Scientist: The target is a Cupin type-2 domain-containing protein, with this sequence: MRIMTYPVEQGRDITDFGSSGVKFCPLTRIGRGGVAVMHVAAGGEIGRHPATVDQLFVVVAGRGSVCGHDGVWEPIATGKAAFWAAGEEHTTRADEPLVAVVIEVSQETVANHPAS

The starting design is a 75-residue minibinder: SREELKTLSGILRVAFTIEALESGASLREVVDFLDENKEEIERAVANAKSDAEVREFFAELMKRFYREQREKRAQ

In silico complex, binder last:
């Protein structure tokens, strides 16, 4: 048995792409992919960047807004998820403290986990 | 509470996705299936009276996913 933690205070700060208030907590690898927890503080932003691989962003707490390649903002909250295809530019903003589980899948195990 | 059931539904969506990926499905196949069923999922979570009802719904949804995957491969 292994106990793994993902508290916001132990997360890696993400400042790439002009991001603010973002912490990244890797959890595990699954085949050719990975699972992580993202924390975005209220008023924080994961700055616009291309998805390295196909990405599912599942909100498990809080609310905010997301957009993809077309630049159109959509609300997102607990119980909703966003999908971005590999290469798709995307941005996330949090209105309240937002917690998401991020699932990324590639053909290669060497794929990086950038600010999602 | 209603908010707790929404959180559980998010967690179960993650668990669904991980299990499907480990069984050989692509992320796009999983996302397409969940999107095709999004209104049913939203209704099931909205109408659920307990954690158990949400868990049972996602368990049945997973059986449906595998059945549909099997039928596609039999074509």
């Amino acid at each position: 048995m292994r106990i793994m933690t993902y508290p916001v205070e132990q997360g890696r700060d993400i400042t790439d792409f002009g991001s603010s208030g973002v912490k990244f907590c890797p959890l595990t690898r699954i085949g050719r992919g990975g699972v992580a927890v993202m924390h975005v503080a209220a008023g924080g932003e994961i700055g616009r960047h291309p998805a390295t691989v196909d990405q599912l962003f599942v909100v498990v707490a809080g609310r905010g807004s997301v957009c993809g390649h077309d630049g159109v903002w959509e609300p997102i909250a607990t119980g909703k998820a966003a999908f971005w295809a590999a290469g798709e530019e995307h941005t996330t903003r949090a209105d309240e403290p937002l917690v998401a589980v991020v699932i990324e899948v590639s053909q290669e195990t060497v794929a990086n986990h950038p600010a999602s | 509470s209603r908010e707790e059931l929404k959180t559980l539904s998010g967690i179960l969506r993650v668990a669904f996705t991980i299990e499907a990926l480990e069984s050989g499905a692509s992320l796009r196949e999983v996302v397409d299936f969940l999107d095709e069923n999004k209104e049913e999922i939203e209704r099931a979570v909205a109408n659920a009276k307990s954690d158990a009802e949400v868990r049972e719904f996602f368990a049945e949804l997973m059986k449906r996913f595998y059945r549909e995957q099997r039928e596609k491969r039999a074509q």

All structures and binding outcomes here are computed predictions, not laboratory measurements.

Will R13Q let the binder engage the target more strongly?

Colleague: No, it is predicted to engage far less strongly. Arg13, in the binder's first helix, rests against the target's Val58, and with glutamine there the binder has no reliable placement. Arginine's long hydrocarbon stem may be what suits the valine, whereas glutamine brings a polar amide closer in. The starting design remains the incumbent.

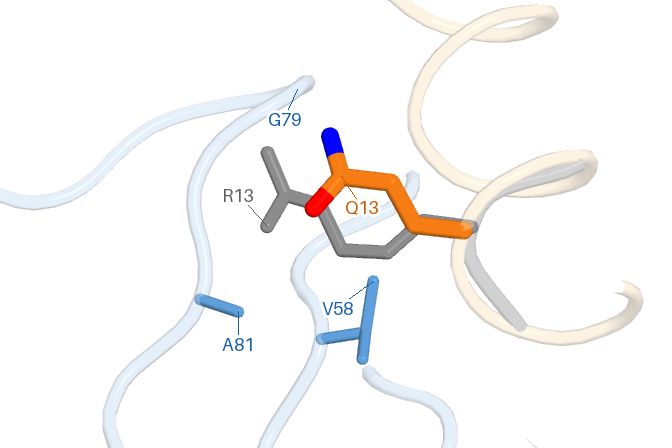
R13Q is shown near target Val58, Gly79 and Ala81, with the old side chain gray, the new one orange and target residues blue. In every panel, a dashed line is a polar contact in that particular model; the text follows the consensus of the predictions, so the two can differ.

Scientist: Does the variant with T17I and I18K show enhanced affinity over the incumbent?

Colleague: No, predicted affinity is greatly diminished. On the incumbent's first helix, Thr17 meets target Leu56 and Ile103, while Ile18 meets target Ile30 and Val35. The variant yields no trustworthy complex. Burying lysine's charge among those hydrocarbon side chains is a plausible cost, though the effects of the two substitutions cannot be separated.

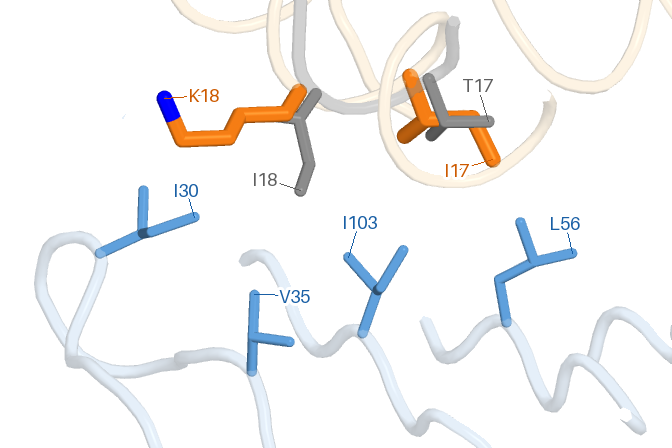
T17I and I18K are shown with target Ile30, Val35, Leu56 and Ile103.

Scientist: Does the variant with E3Q and R28Q hold on more tightly?

Colleague: Seemingly not; its modelled grip loosens sharply, and its position becomes uncertain. In the incumbent, Glu3 hydrogen-bonds to target Thr78. Arg28, on the binder's second helix, lies against target Asp54 and Phe83 and forms a salt bridge with the aspartate. Glutamine can hydrogen-bond but cannot pair charges, so either site, or both, may suffer.

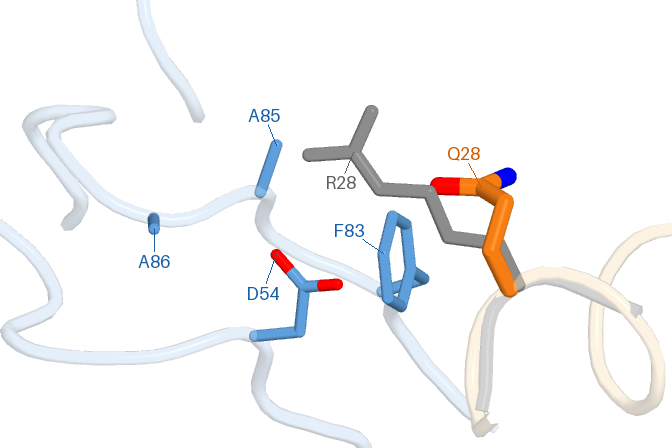
R28Q is shown with target Asp54, Phe83, Ala85 and Ala86.

Scientist: Can you tell me how binding shifts, if at all, with E22D and L27D?

Colleague: It shifts far downward in the prediction, with no dependable bound arrangement. Binder Glu22 only grazes target Ile30, but Leu27, on the second helix, nestles among target Asp54, Gln55, Leu56, Phe83 and Val105. I suspect L27D, which would put a negative charge in a largely oily site beside another aspartate, but it is not tested alone.

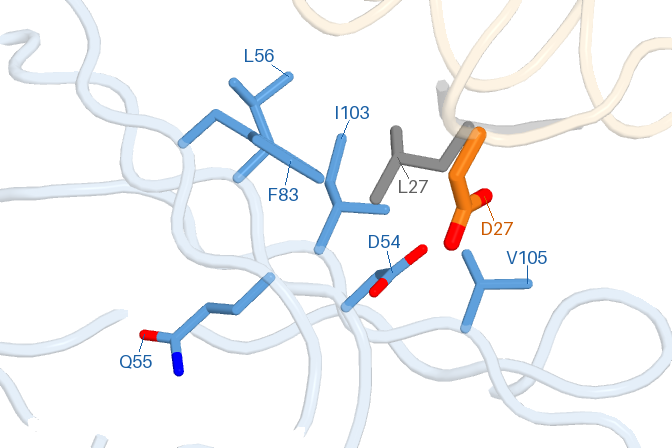
L27D is overlaid on the incumbent's pose, with target Asp54, Gln55, Leu56, Phe83 and Val105.

Scientist: Does the V14T variant retain less affinity than the incumbent?

Colleague: Yes, it is expected to retain much less. Val14, on the binder's first helix, sits against target Val58 and Val101, and the threonine variant finds no convincing fit. Threonine has almost the same shape, with a hydroxyl replacing a methyl. That points to polarity as the problem, since valine side chains offer a buried hydroxyl no hydrogen-bond partner.

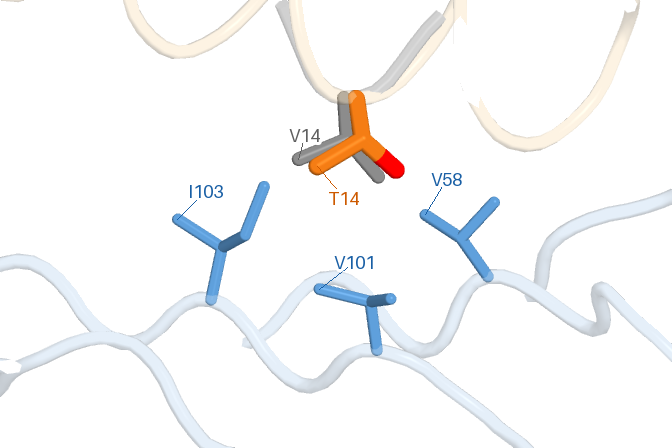
V14T is shown with target Val58, Val101 and Ile103.

Scientist: Is binding preserved, improved or reduced following R28H?

Colleague: Reduced, according to the prediction. Binder His28 still leans on target Phe83, but a hydrogen bond to target Asp54 replaces arginine's salt bridge and packing there. Binder Ile18 also loses its packing against target Ile30. The shorter, mostly neutral histidine is probably a poorer partner for the aspartate.

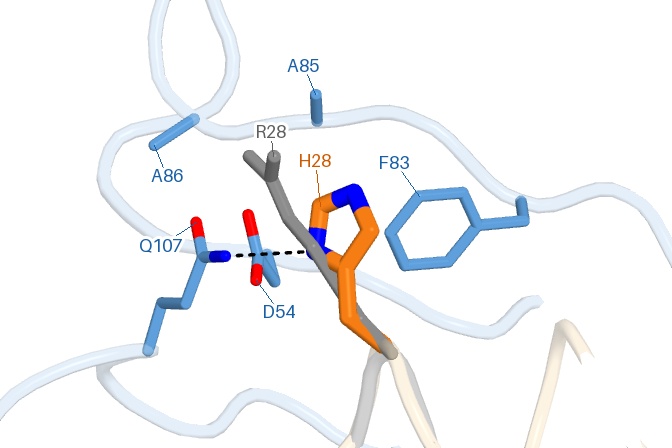
R28H is shown with target Asp54, Phe83 and Gln107.

Scientist: Will L21K with E42L let the binder engage more strongly?

Colleague: No, modelled engagement is far weaker, and no clear binding mode emerges. The incumbent's Leu21, on the first helix, touches target Val105, while its Glu42, on the second, forms a salt bridge with target Lys80. The variant adds charge at a nonpolar contact and removes it from an ion pair. Either mismatch could contribute.

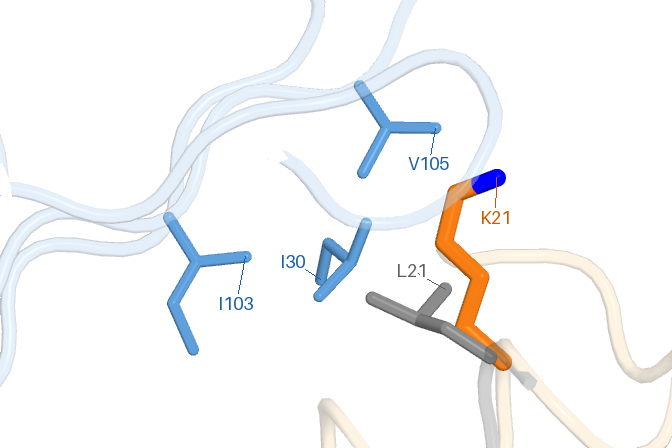
L21K is overlaid on the incumbent's pose, with target Ile30, Ile103 and Val105.

Scientist: Does the L21F variant show enhanced affinity?

Colleague: No, computed affinity is greatly diminished. Phenylalanine keeps the position facing target Val105 hydrophobic, yet the binder can no longer be placed with confidence. Shape presumably matters too: a broad, rigid ring may not fit where leucine's smaller branched side chain does.

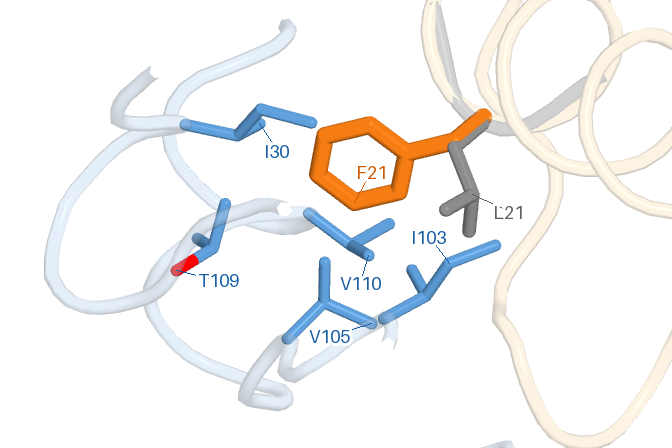
L21F is shown with target Ile30, Ile103, Val105 and Val110.

Scientist: Does the E22A variant hold on more tightly?

Colleague: Seemingly not; its predicted grip loosens. Glu22, on the binder's first helix, just brushes target Ile30, and alanine makes no lasting contact. So faint a contact does not explain the decline.

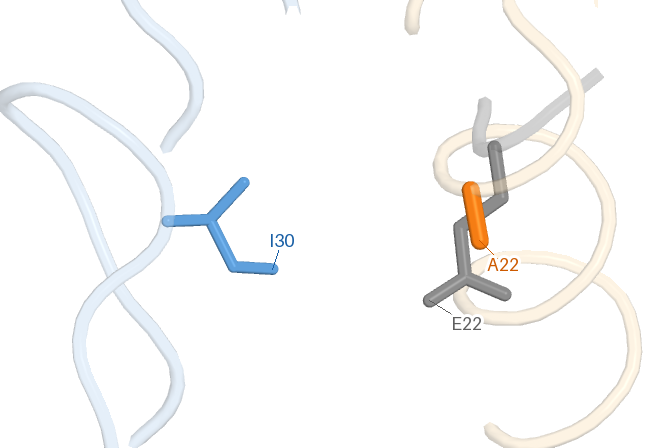
E22A is shown with target Ile30.

Scientist: How does binding shift, if at all, with R13M?

Colleague: Predicted binding shifts far upward, and this variant becomes the incumbent. Where arginine rests against target Val58, methionine only skims target Val58, Gly79 and Ala81, so the contacts alone do not explain the gain. A flexible, nonpolar side chain may be easier to bury at this patch than either charged arginine or polar glutamine, both of which must give up favorable interactions with water.

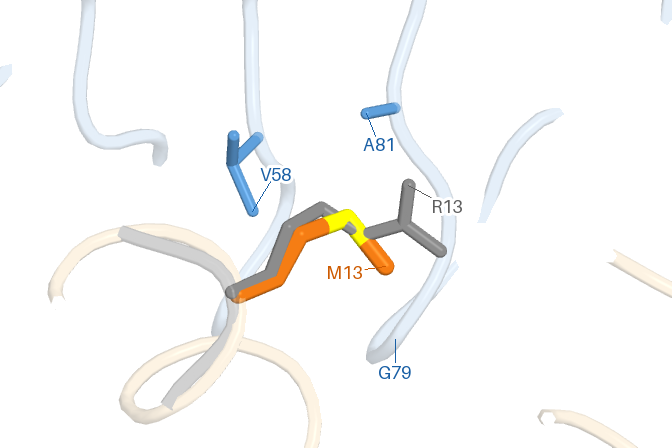
R13M is shown with target Val58, Gly79 and Ala81.

Scientist: With S9Q and I18L added, does the binder retain less affinity than this incumbent?

Colleague: No, it is predicted to hold more, and both substitutions are carried forward alongside R13M. On the first helix, Ser9 has no steady partner, whereas Gln9 reaches target Gly79, lying against it and hydrogen-bonding to its backbone. Binder Leu18 trades isoleucine's contacts with target Ile30 and Val35 for Ile103, and binder Met13 settles onto target Val58. The hydrogen bond, the repacking or both could be responsible.

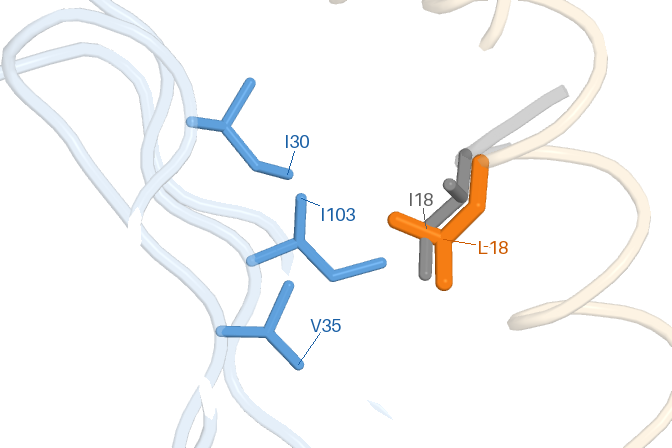
I18L is shown with target Ile30, Val35 and Ile103.

Scientist: Is binding preserved, improved or reduced following T17R and L21K?

Colleague: Heavily reduced in the prediction, leaving no credible docked structure. The incumbent's Thr17 and Leu21 cover target Leu56, Ile103 and Val105. Those strand residues cannot compensate a positive charge, so long cationic side chains probably fit badly. This echoes the earlier variant containing L21K, although neither isolates it.

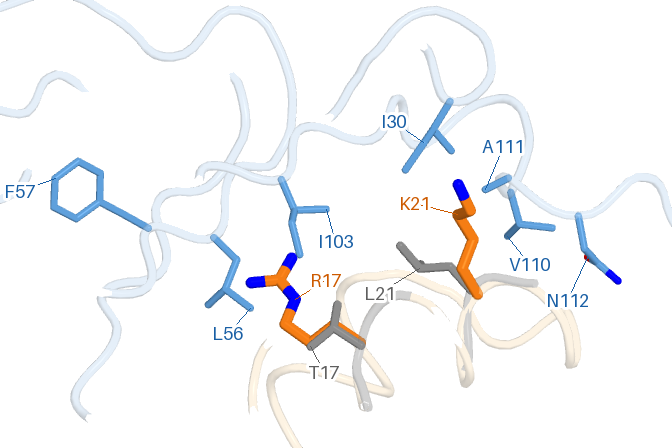
T17R and L21K are overlaid on the incumbent's pose, with target Ile30, Leu56, Ile103 and Val110.

Scientist: Will T17M with L27S let the binder engage more strongly?

Colleague: No, it is expected to engage far less strongly. Binder Met17 keeps threonine's contacts with target Leu56 and Ile103 and adds Val58. Binder Ser27 hydrogen-bonds to target Asp54 and still touches it and Val105, but gives up Gln55, Leu56 and Phe83. Binder Arg28 also stops packing against Asp54. Losing leucine's nonpolar bulk may outweigh the new contacts, though methionine could carry its own cost.

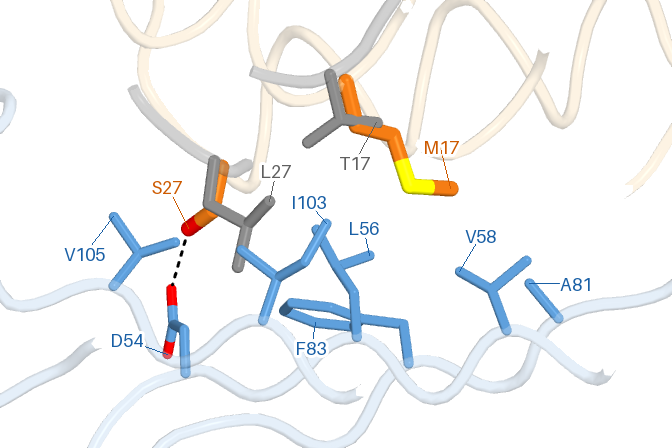
T17M and L27S are shown with target Asp54, Leu56, Val58, Phe83, Ile103 and Val105.

Scientist: Does the Q9Y variant show enhanced affinity over the incumbent?

Colleague: No, modelled affinity is sharply diminished. Tyrosine still lies against target Gly79, but glutamine's hydrogen bond to that backbone is gone. This suggests that touching the glycine is not enough, and that a flexible amide achieves a bonding geometry the bulky ring cannot.

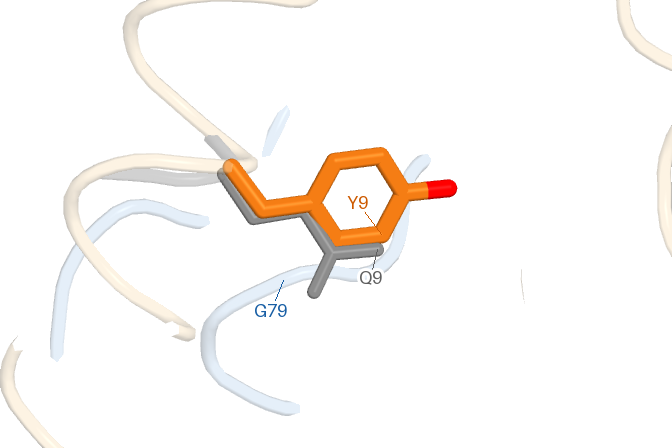
Q9Y is shown with target Gly79.

Scientist: Does E22A, made on the present incumbent, tighten its hold?

Colleague: Seemingly not; its computed grip stays similar, and the substitution is not kept. Neither glutamate nor alanine has a persistent target contact here. The same change hurts the starting design, so its effect appears to depend on the surrounding sequence.

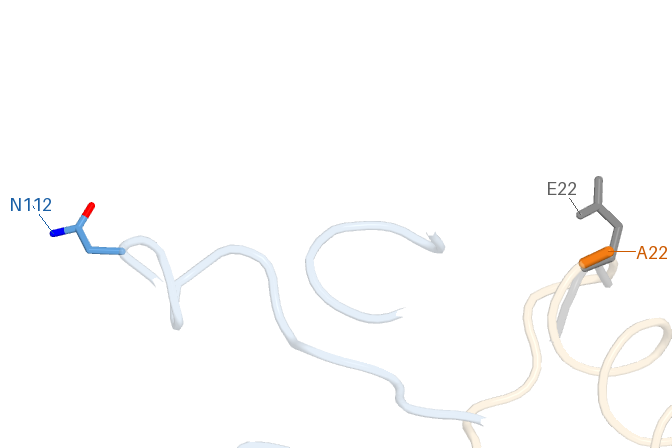
E22A is shown with target Asn112.

Scientist: Can you tell me how binding shifts, if at all, with L12Q and K38E?

Colleague: It doesn't shift appreciably in the prediction, so the incumbent stays. Binder position 12, on the first helix, has no regular target contact with either side chain. On the second helix, Glu38 gains a salt bridge to target Lys80 where Lys38 has no steady partner, while binder Met13 loses its packing on target Val58. These changes may cancel, or the bridge may add little because binder Glu42 already pairs with that lysine.

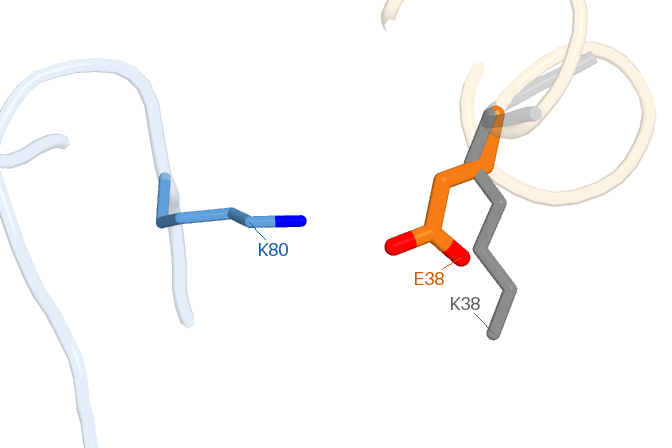
K38E is shown with target Lys80.

Scientist: Does the variant with V31A and E42D retain less affinity?

Colleague: No, it is predicted to retain about the same, and is not adopted. Both shorter side chains on the second helix keep their roles: Ala31 touches target Phe83, and Asp42 bridges to target Lys80. Elsewhere, binder Leu27 gains target Ile103 and binder Arg28 gains Phe83, while binder Met13 loses its packing on target Val58. Preserving each side chain's chemistry may be enough here.

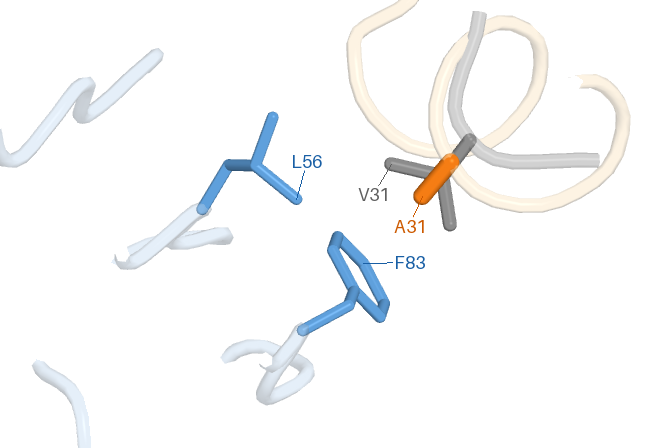
V31A is shown with target Leu56 and Phe83.

Scientist: Which design is best overall?

Colleague: The incumbent carrying S9Q, R13M and I18L, which has a confidently modelled interface and is predicted to bind far better than the start. Its sequence is: SREELKTLQGILMVAFTLEALESGASLREVVDFLDENKEEIERAVANAKSDAEVREFFAELMKRFYREQREKRAQ

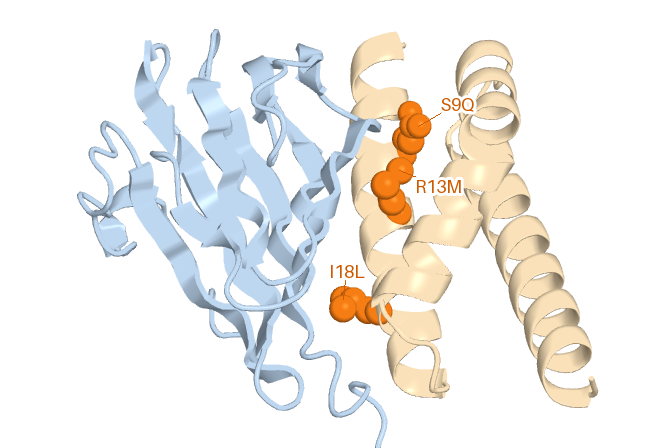
The whole final complex shows the target in pale blue and the binder in pale orange, with the S9Q, R13M and I18L side chains as orange spheres.

Scientist: What does this target want from a binder?

Colleague: The predictions favor an uncharged, closely fitting face over the target's hydrophobic strands. On the first helix, that means flexible, nonpolar Met13 and compact Val14 at target Val58, then small Thr17 and aliphatic Leu18 and Leu21 across target Leu56, Ile103 and Val105. On the second, Leu27 fills the site by target Leu56 and Phe83, supported by a small nonpolar residue at position 31.

Around that face, they favor specific polar partners: Gln9 for the backbone of target Gly79, Arg28 for target Asp54, and an acidic residue at position 42 for target Lys80. The best design also keeps Glu3 and Lys6 against target Thr78, and Thr7 bonded to the backbone of target Val60, though their individual contributions are untested.

They disfavor glutamine at binder position 13, threonine at 14, histidine at 28, and the aromatic rings tried at 9 and 21. Paired substitutions also argue, less directly, against charges at 17, 18, 21 or 27 and against serine at 27. An extra hydrogen bond or salt bridge does not guarantee better predicted binding, particularly when existing packing is lost.